User: The target is large ribosomal subunit protein uL4 from Leptospira biflexa serovar Patoc.

Target sequence: MKARKYNKEGVFVSEVELPAELFATGISLGAIYDAVKAENANNRQGTHSTKDRSEVRGGGIKPWAQKGTGRARQGSIRAPHFVGGGIIHGPKPRDYSSNLSRSVKKKAVLSILNKKAEENRIAIIEDVEPSSYSTKSIYNILKNMDIAEKGNVGFVVAGENQFLKKSTRNIENLKYVNSKRVVCRDILYNNNLVISESALKELQAQYSKKG

Starting minibinder: SEIREELIEMVEEVMEMEENGASEEEIEAAKKEVFIYADKDLILTEQYHLHERLEDGRYEAAIEFLRQ

This is the structural model for those sequences.
Amino acid sequence: MKARKYNKEGVFVSEVELPAELFATGISLGAIYDAVKAENANNRQGTHSTKDRSEVRGGGIKPWAQKGTGRARQGSIRAPHFVGGGIIHGPKPRDYSSNLSRSVKKKAVLSILNKKAEENRIAIIEDVEPSSYSTKSIYNILKNMDIAEKGNVGFVVAGENQFLKKSTRNIENLKYVNSKRVVCRDILYNNNLVISESALKELQAQYSKKG
Amino acid sequence: SEIREELIEMVEEVMEMEENGASEEEIEAAKKEVFIYADKDLILTEQYHLHERLEDGRYEAAIEFLRQ
């Protein structure tokens, strides 16, 4: 699987082969779903207290009654226990299994990376190590890569460079992501994911360990 | 597309399940099926935007999103 590589100014250099340890691991849509659900639940418990659930019941159109055409399981909504047959164990959404969450998170991050690579949404960049604060210089990198105005960009970097972090803060569609602390939401929302070379090596070390 | 029409029917089924008092577990399983099936037609960011609407119970917004 290949991606476009750019220099630290955002100028195209070459296509490169993406490391198989990260990008040939298979895709589990179920793992993505489960991990994002868990991340959302953690955020909502920490800050939620007054989520506006009342506003989500708009419209209320019920066209399904006329659309019982050829769909399997049309009678399933009338057999409550058998419809729930796929729910074998009592659900415990509030009981966060740390083992499942950790294993599912790893699988989910890898699955997201593989999906974005399939969609041609991965770009590799040489390490950007500014010695001063400049939002304009970072924006120009994105512009040179032709992604500055093509949706949200996830910028995955290694290490802690405060000038880089501060330089990205004011770019609305850019998310600064530390490669040692990747959560699924940080890389899922982005239309394009830009991974520095050092971040790529750090991710390889982090996710390629022998299980 | 035929996949988008199927997704709309699946969202409508989730709406019906909520109105008929299906369990949270059944509703959640149905939402997960929508997310997984959407992979046949949507890129990952679109799948997630659809999923957000379902999680928030914004079913009409989800259907409108699929019609685009």

Model: All structures and binding outcomes here are computational estimates, and none has been measured.

User: What do the binder changes Asp56Val and Glu60Tyr do?

Model: Asp56 forms a salt bridge with target Arg44, while Glu60 grazes target Gly59 and Gly60. The mutant is predicted to bind about equally well, so the starting design remains the current lead. Val56 meets target His48, and Tyr60 lies against target Val56 and Ile61 through Trp64. Lost contacts, including binder Glu28's salt bridge to target Lys37, may offset these gains.

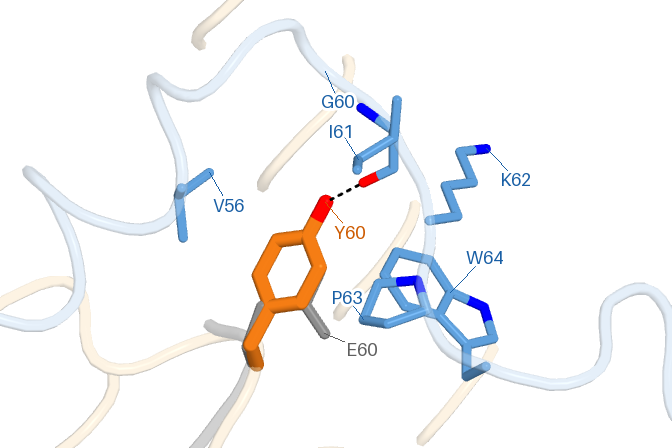
Glu60Tyr, with the old side chain gray, the new one orange, and target Val56 and Gly60 through Trp64 blue. Here and below, any dashes link polar atoms that lie close in one sampled model; only those that persist from model to model count as bonds in the text.

User: What about Arg58Tyr?

Model: This loop arginine only brushes target Val56. Predicted binding hardly changes. The tyrosine hydrogen-bonds to the target backbone from Gly59 to Ile61, but binder Phe35 and Leu44 leave target Ile32, possibly cancelling the benefit.

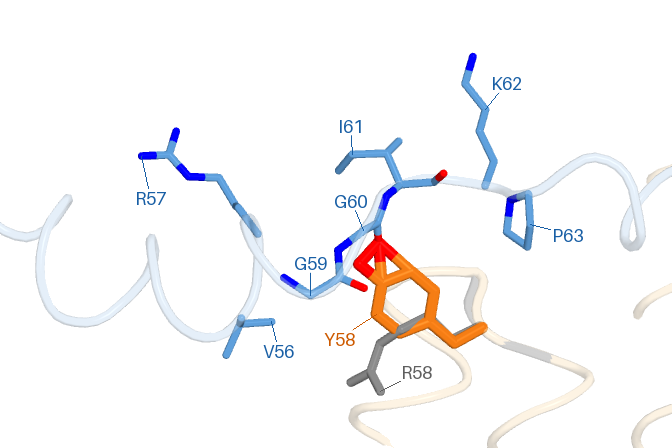
Arg58Tyr beside target Val56, Arg57 and Gly59 through Pro63.

User: And Met15Lys with Glu60Val?

Model: Met15 has no lasting target contact, and Glu60 skims target Gly59 and Gly60. This pair is predicted to bind far worse. No reliable pose emerges, so contacts cannot explain the drop or assign it to either change.

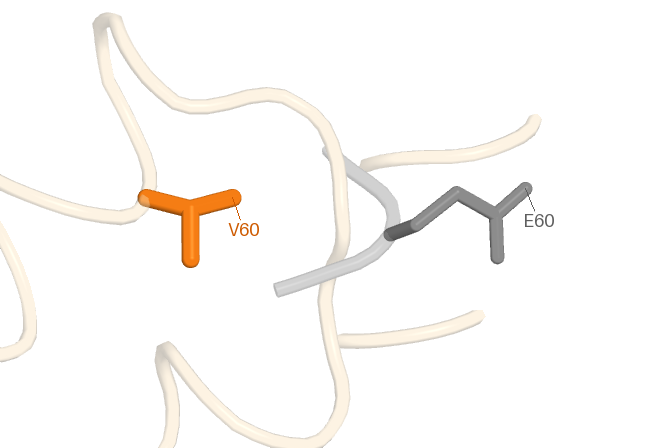
Glu60Val, with no target residue close enough to draw.

User: How does Gly57Ile fare?

Model: The loop glycine lightly touches target Val56. The mutant is predicted to bind better and becomes the current lead. Ile57 has no consistent target partner, so direct contacts do not explain this. A branched residue may restrict the flexible loop and favor the shifted pose.

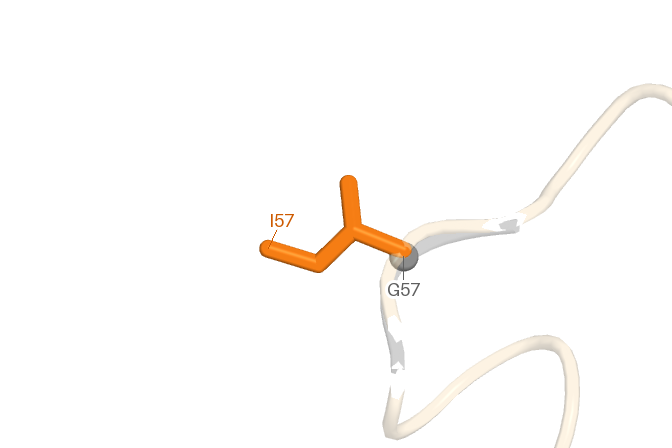
Gly57Ile, with no target residue within drawing range.

User: What happens with Ile43Thr and Glu55Tyr?

Model: Loop residue Ile43 rests on target Glu119, and Glu55 in helix 3 just reaches target Tyr33 and Arg44. Better binding is predicted, and both changes join the current lead. Thr43 stays against Glu119, while Tyr55 lies on target Asn40 and Arg44. New hydrogen bonds link binder Thr45 to the target's Leu188 backbone and binder Glu52 to Asn40. Helix 3 probably seats more snugly, though neither change can be credited alone.

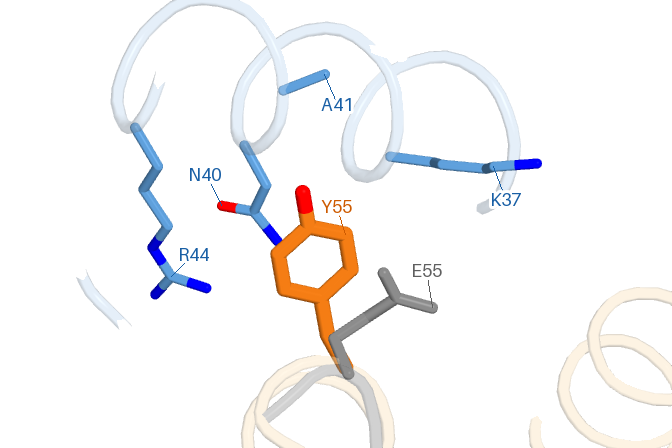
Glu55Tyr with target Lys37, Asn40, Ala41 and Arg44.

User: What does Glu12His do?

Model: Glu12, in helix 1, lacks a regular target partner. Predicted binding stays level. Histidine finds no partner either, which may be why, although the pose shifts and binder Glu9 pairs with target Arg78.

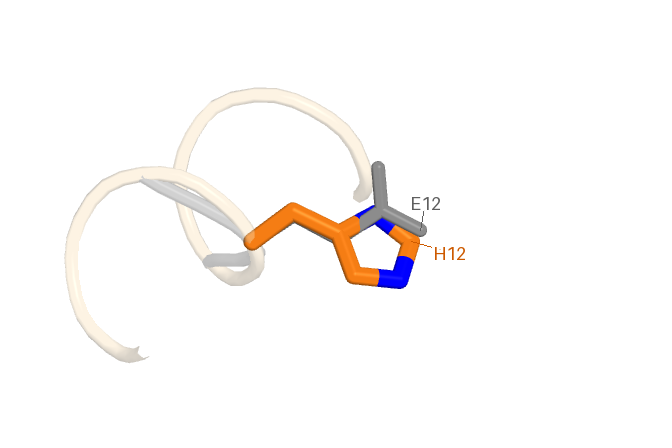
Glu12His, with no target residue near enough to show.

User: How about Leu44Tyr and Glu60Val?

Model: Leu44 nestles among target Ile32, Ile112, Lys115 and Leu188, and Glu60 now touches target Gly58. The mutant is predicted to bind worse. In a different pose, Tyr44 hydrogen-bonds to target Lys115 and Glu119 but leaves both isoleucines, while Val60 meets target Val56 and Pro63. Tyrosine may be too large and polar for leucine's niche, though Val60 could share the blame.

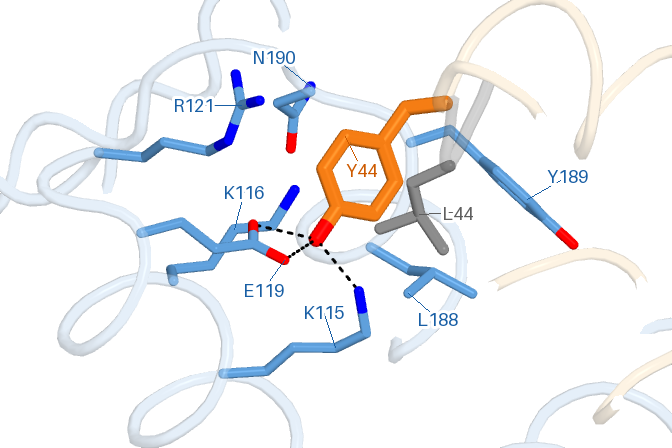
Leu44Tyr among target Lys115, Lys116, Glu119, Arg121, Leu188 and Tyr189.

User: And Asn20Trp with Lys32Arg?

Model: Asn20 grazes target Arg71, while Lys32 lies along target Gly30 and Tyr33 and pairs with Asp34. The prediction is for similar binding. Trp20 contacts target Gly60 through Trp64 and Phe82. Arg32 loses Gly30 but keeps Tyr33 and the salt bridge, suggesting that either positive side chain can serve.

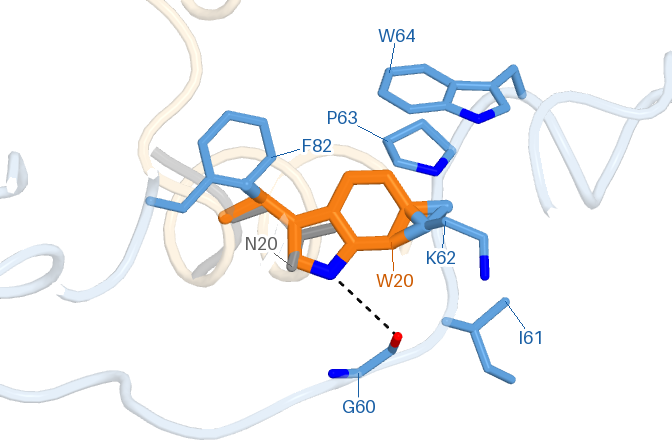
Asn20Trp with target Gly60 through Trp64 and Phe82.

User: What comes of Glu16Trp?

Model: Glu16, in helix 1, makes no persistent target contact. Modelled binding is essentially unchanged. Tryptophan reaches target Ala65, Ser76 and Arg78, while binder Lys32 leaves target Gly30. This largely polar patch may offer a big ring little reward.

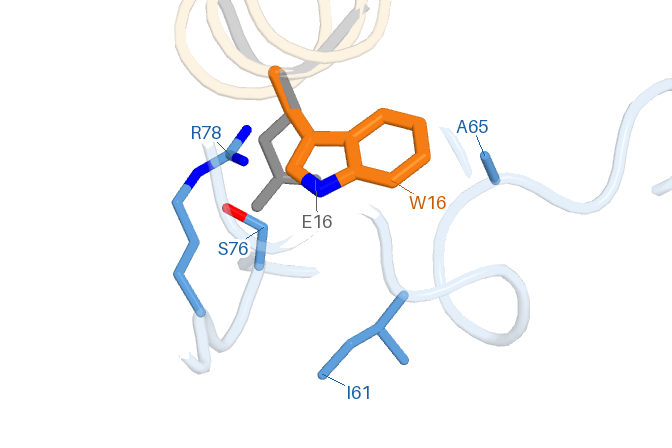
Glu16Trp near target Ile61, Ala65, Ser76 and Arg78.

User: What about Thr45Tyr and Glu52Phe?

Model: Thr45 hydrogen-bonds to target Lys116 and the backbone of Leu188 and Asn190. Glu52 hydrogen-bonds to target Asn40 and forms a salt bridge with Arg44. Far worse binding is predicted. Tyr45 rests on target Tyr189 through Asn191, and Phe52 on target Gln45 and Gly46. Ring packing apparently cannot replace helix 3's polar links, though the two effects are not separated.

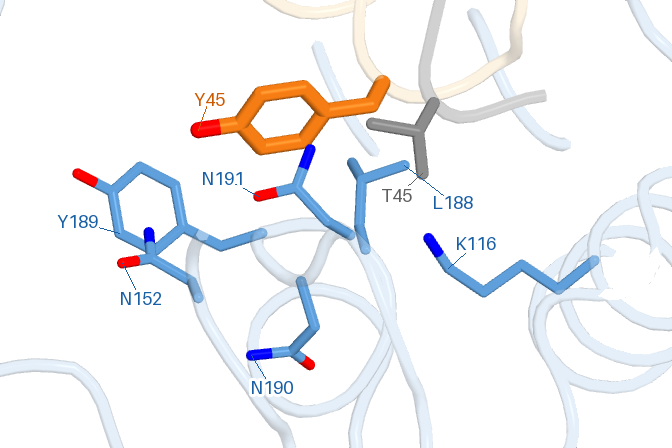
Thr45Tyr with target Lys116, Asn152 and Leu188 through Asn191.

User: And Met15Phe?

Model: In the current lead, Met15 leans on target Trp64. The mutant is predicted to bind much the same. Phe15 instead contacts target Arg57, with a backbone hydrogen bond, seemingly trading one peripheral contact for another.

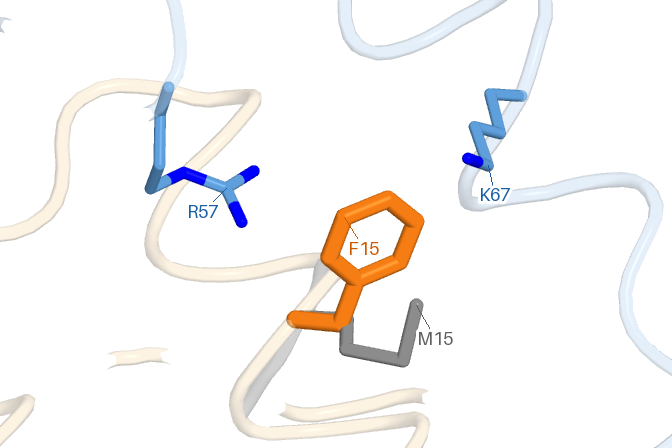
Met15Phe near target Arg57 and Lys67.

User: How do His49Leu and His51Gln fare?

Model: These helix 3 histidines touch target Tyr189 and Tyr33, respectively. Predicted to bind better, this mutant becomes the current lead. Leu49 keeps the Tyr189 contact, while Gln51 hydrogen-bonds to Tyr33's backbone and sits against target Tyr33 and Val36. Leucine may suit the aromatic surface, and flexible glutamine may reach the backbone more easily; either or both could be responsible.

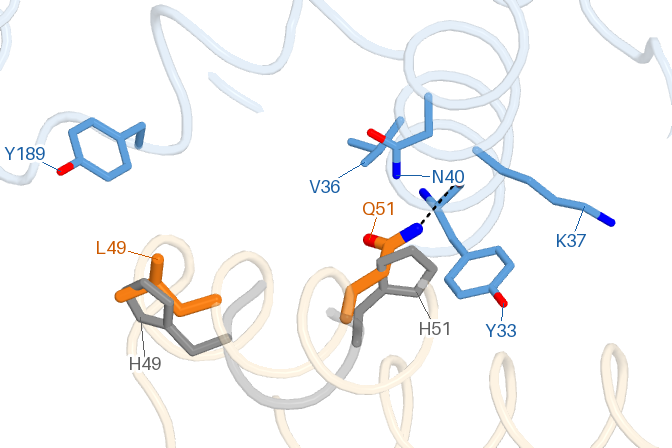
His49Leu and His51Gln with target Tyr33, Val36, Lys37, Asn40 and Tyr189.

User: What does Glu24Gln do?

Model: Glu24, in helix 2, has no stable target contact. Predicted binding holds steady. Gln24 is likewise unengaged. Binder Glu6 gains a salt bridge to target Arg73 as binder Glu28 leaves target Tyr33, perhaps an even exchange.

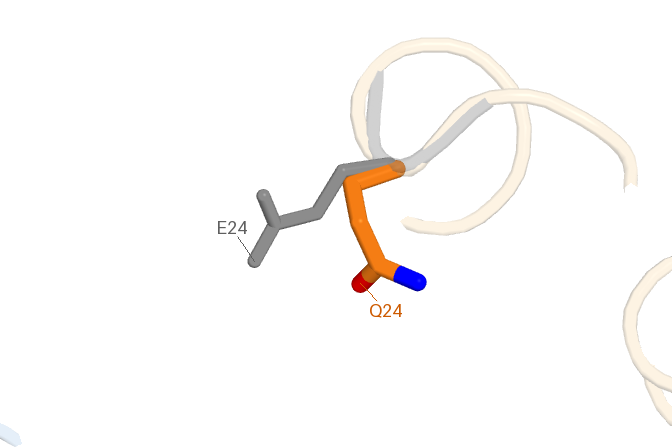
Glu24Gln, with no target residue close enough to appear.

User: And Thr43Glu with Tyr48Phe?

Model: Thr43 now only brushes target Glu119, while Tyr48 fits against target Val36, Arg185, Leu188 and Tyr189. The pair is predicted to bind far worse, with no dependable pose to inspect. Repulsion between Glu43 and the target's Glu119 is plausible, as is a cost from losing the tyrosine hydroxyl.

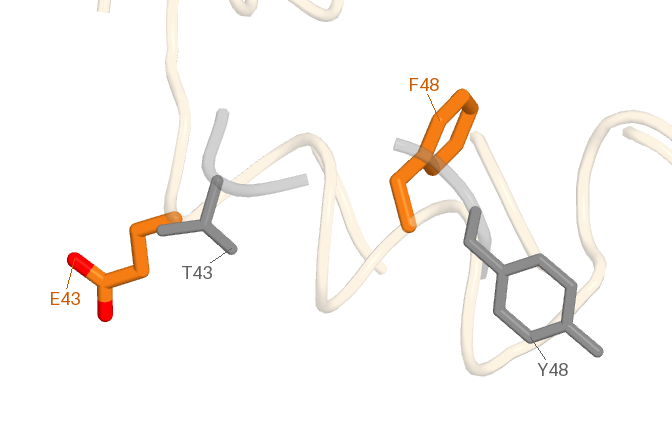
Thr43Glu and Tyr48Phe, with no target residue in drawing range.

User: What happens with Glu16Tyr and Tyr59Lys?

Model: Neither original residue contacts the target consistently. Predicted binding is far worse. Neither replacement engages it either, so the cause seems indirect. The shifted pose puts binder Arg58 near the like-charged target Lys67 and breaks helix 3's contacts from Tyr48, Leu49 and Glu52 to target Arg185, Tyr189 and Asn40, respectively. Tyr59 might support the binder's fold.

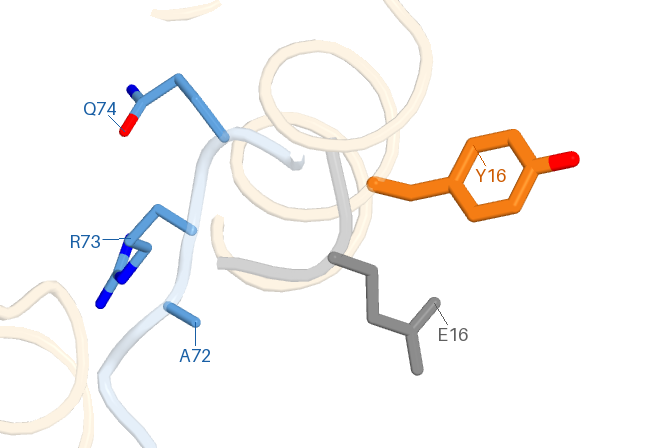
Glu16Tyr with target Ala72, Arg73 and Gln74.

User: How about Tyr48Phe with Tyr55Asp?

Model: Tyr48 touches target Val36, Arg185, Leu188 and Tyr189, and Tyr55 rests on target Asn40. This mutant is predicted to bind far worse. Phe48 swaps Arg185 for target Ile32, Asp55 pairs with target Lys37, and binder Gln51 loses its hydrogen bond. Both mutants containing Tyr48Phe fall sharply, hinting that the hydroxyl matters, but neither isolates it.

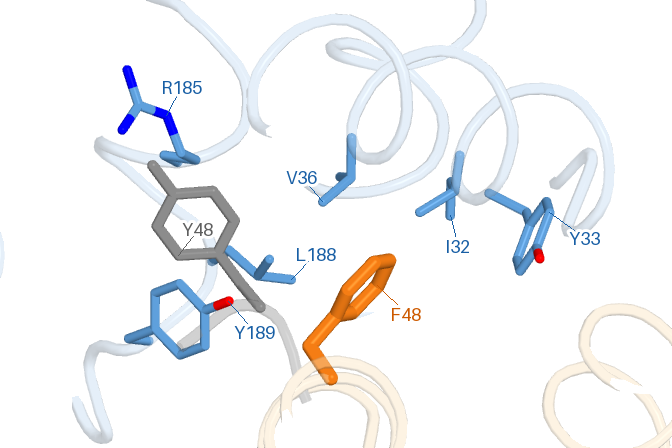
Tyr48Phe among target Ile32, Tyr33, Val36, Arg185, Leu188 and Tyr189.

User: Which design is best overall, and what does this target want?

Model: The best carries Ile43Thr, His49Leu, His51Gln, Glu55Tyr and Gly57Ile, and is predicted to bind far better than the start.

Final sequence: SEIREELIEMVEEVMEMEENGASEEEIEAAKKEVFIYADKDLTLTEQYLLQERLYDIRYEAAIEFLRQ

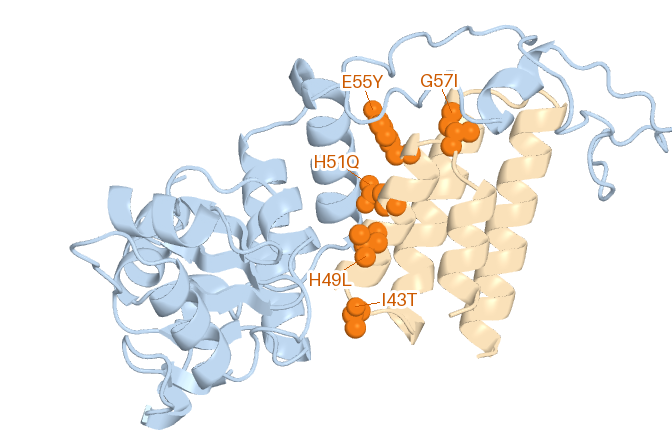
The final complex, with the target pale blue, the binder pale orange and changed side chains as orange spheres.

The predictions favor an interface carried by binder helices 2 and 3. Its center needs hydrophobic side chains: Phe35 and Ile36 on target Leu29, Leu44 among target Ile32, Ile112 and Leu188, and Tyr48 and Leu49 on target Tyr189. Around it, binder Glu28, Lys32 and Asp39 complement the charges of target Lys37, Asp34 and Lys115. Binder Thr45, Gln51 and Glu52 supply hydrogen bonds, Tyr55 lays a ring on target Asn40, and Ile57 seems to help indirectly.

Judging from paired changes, the predictions disfavor aromatic rings at binder positions 44, 45 and 52, acidic residues at 43 and 55, valine at 60, lysine at 15, and replacing Tyr48 or Tyr59. Extra aromatic contacts with the target stretch from Val56 to Phe82 bring no predicted gain.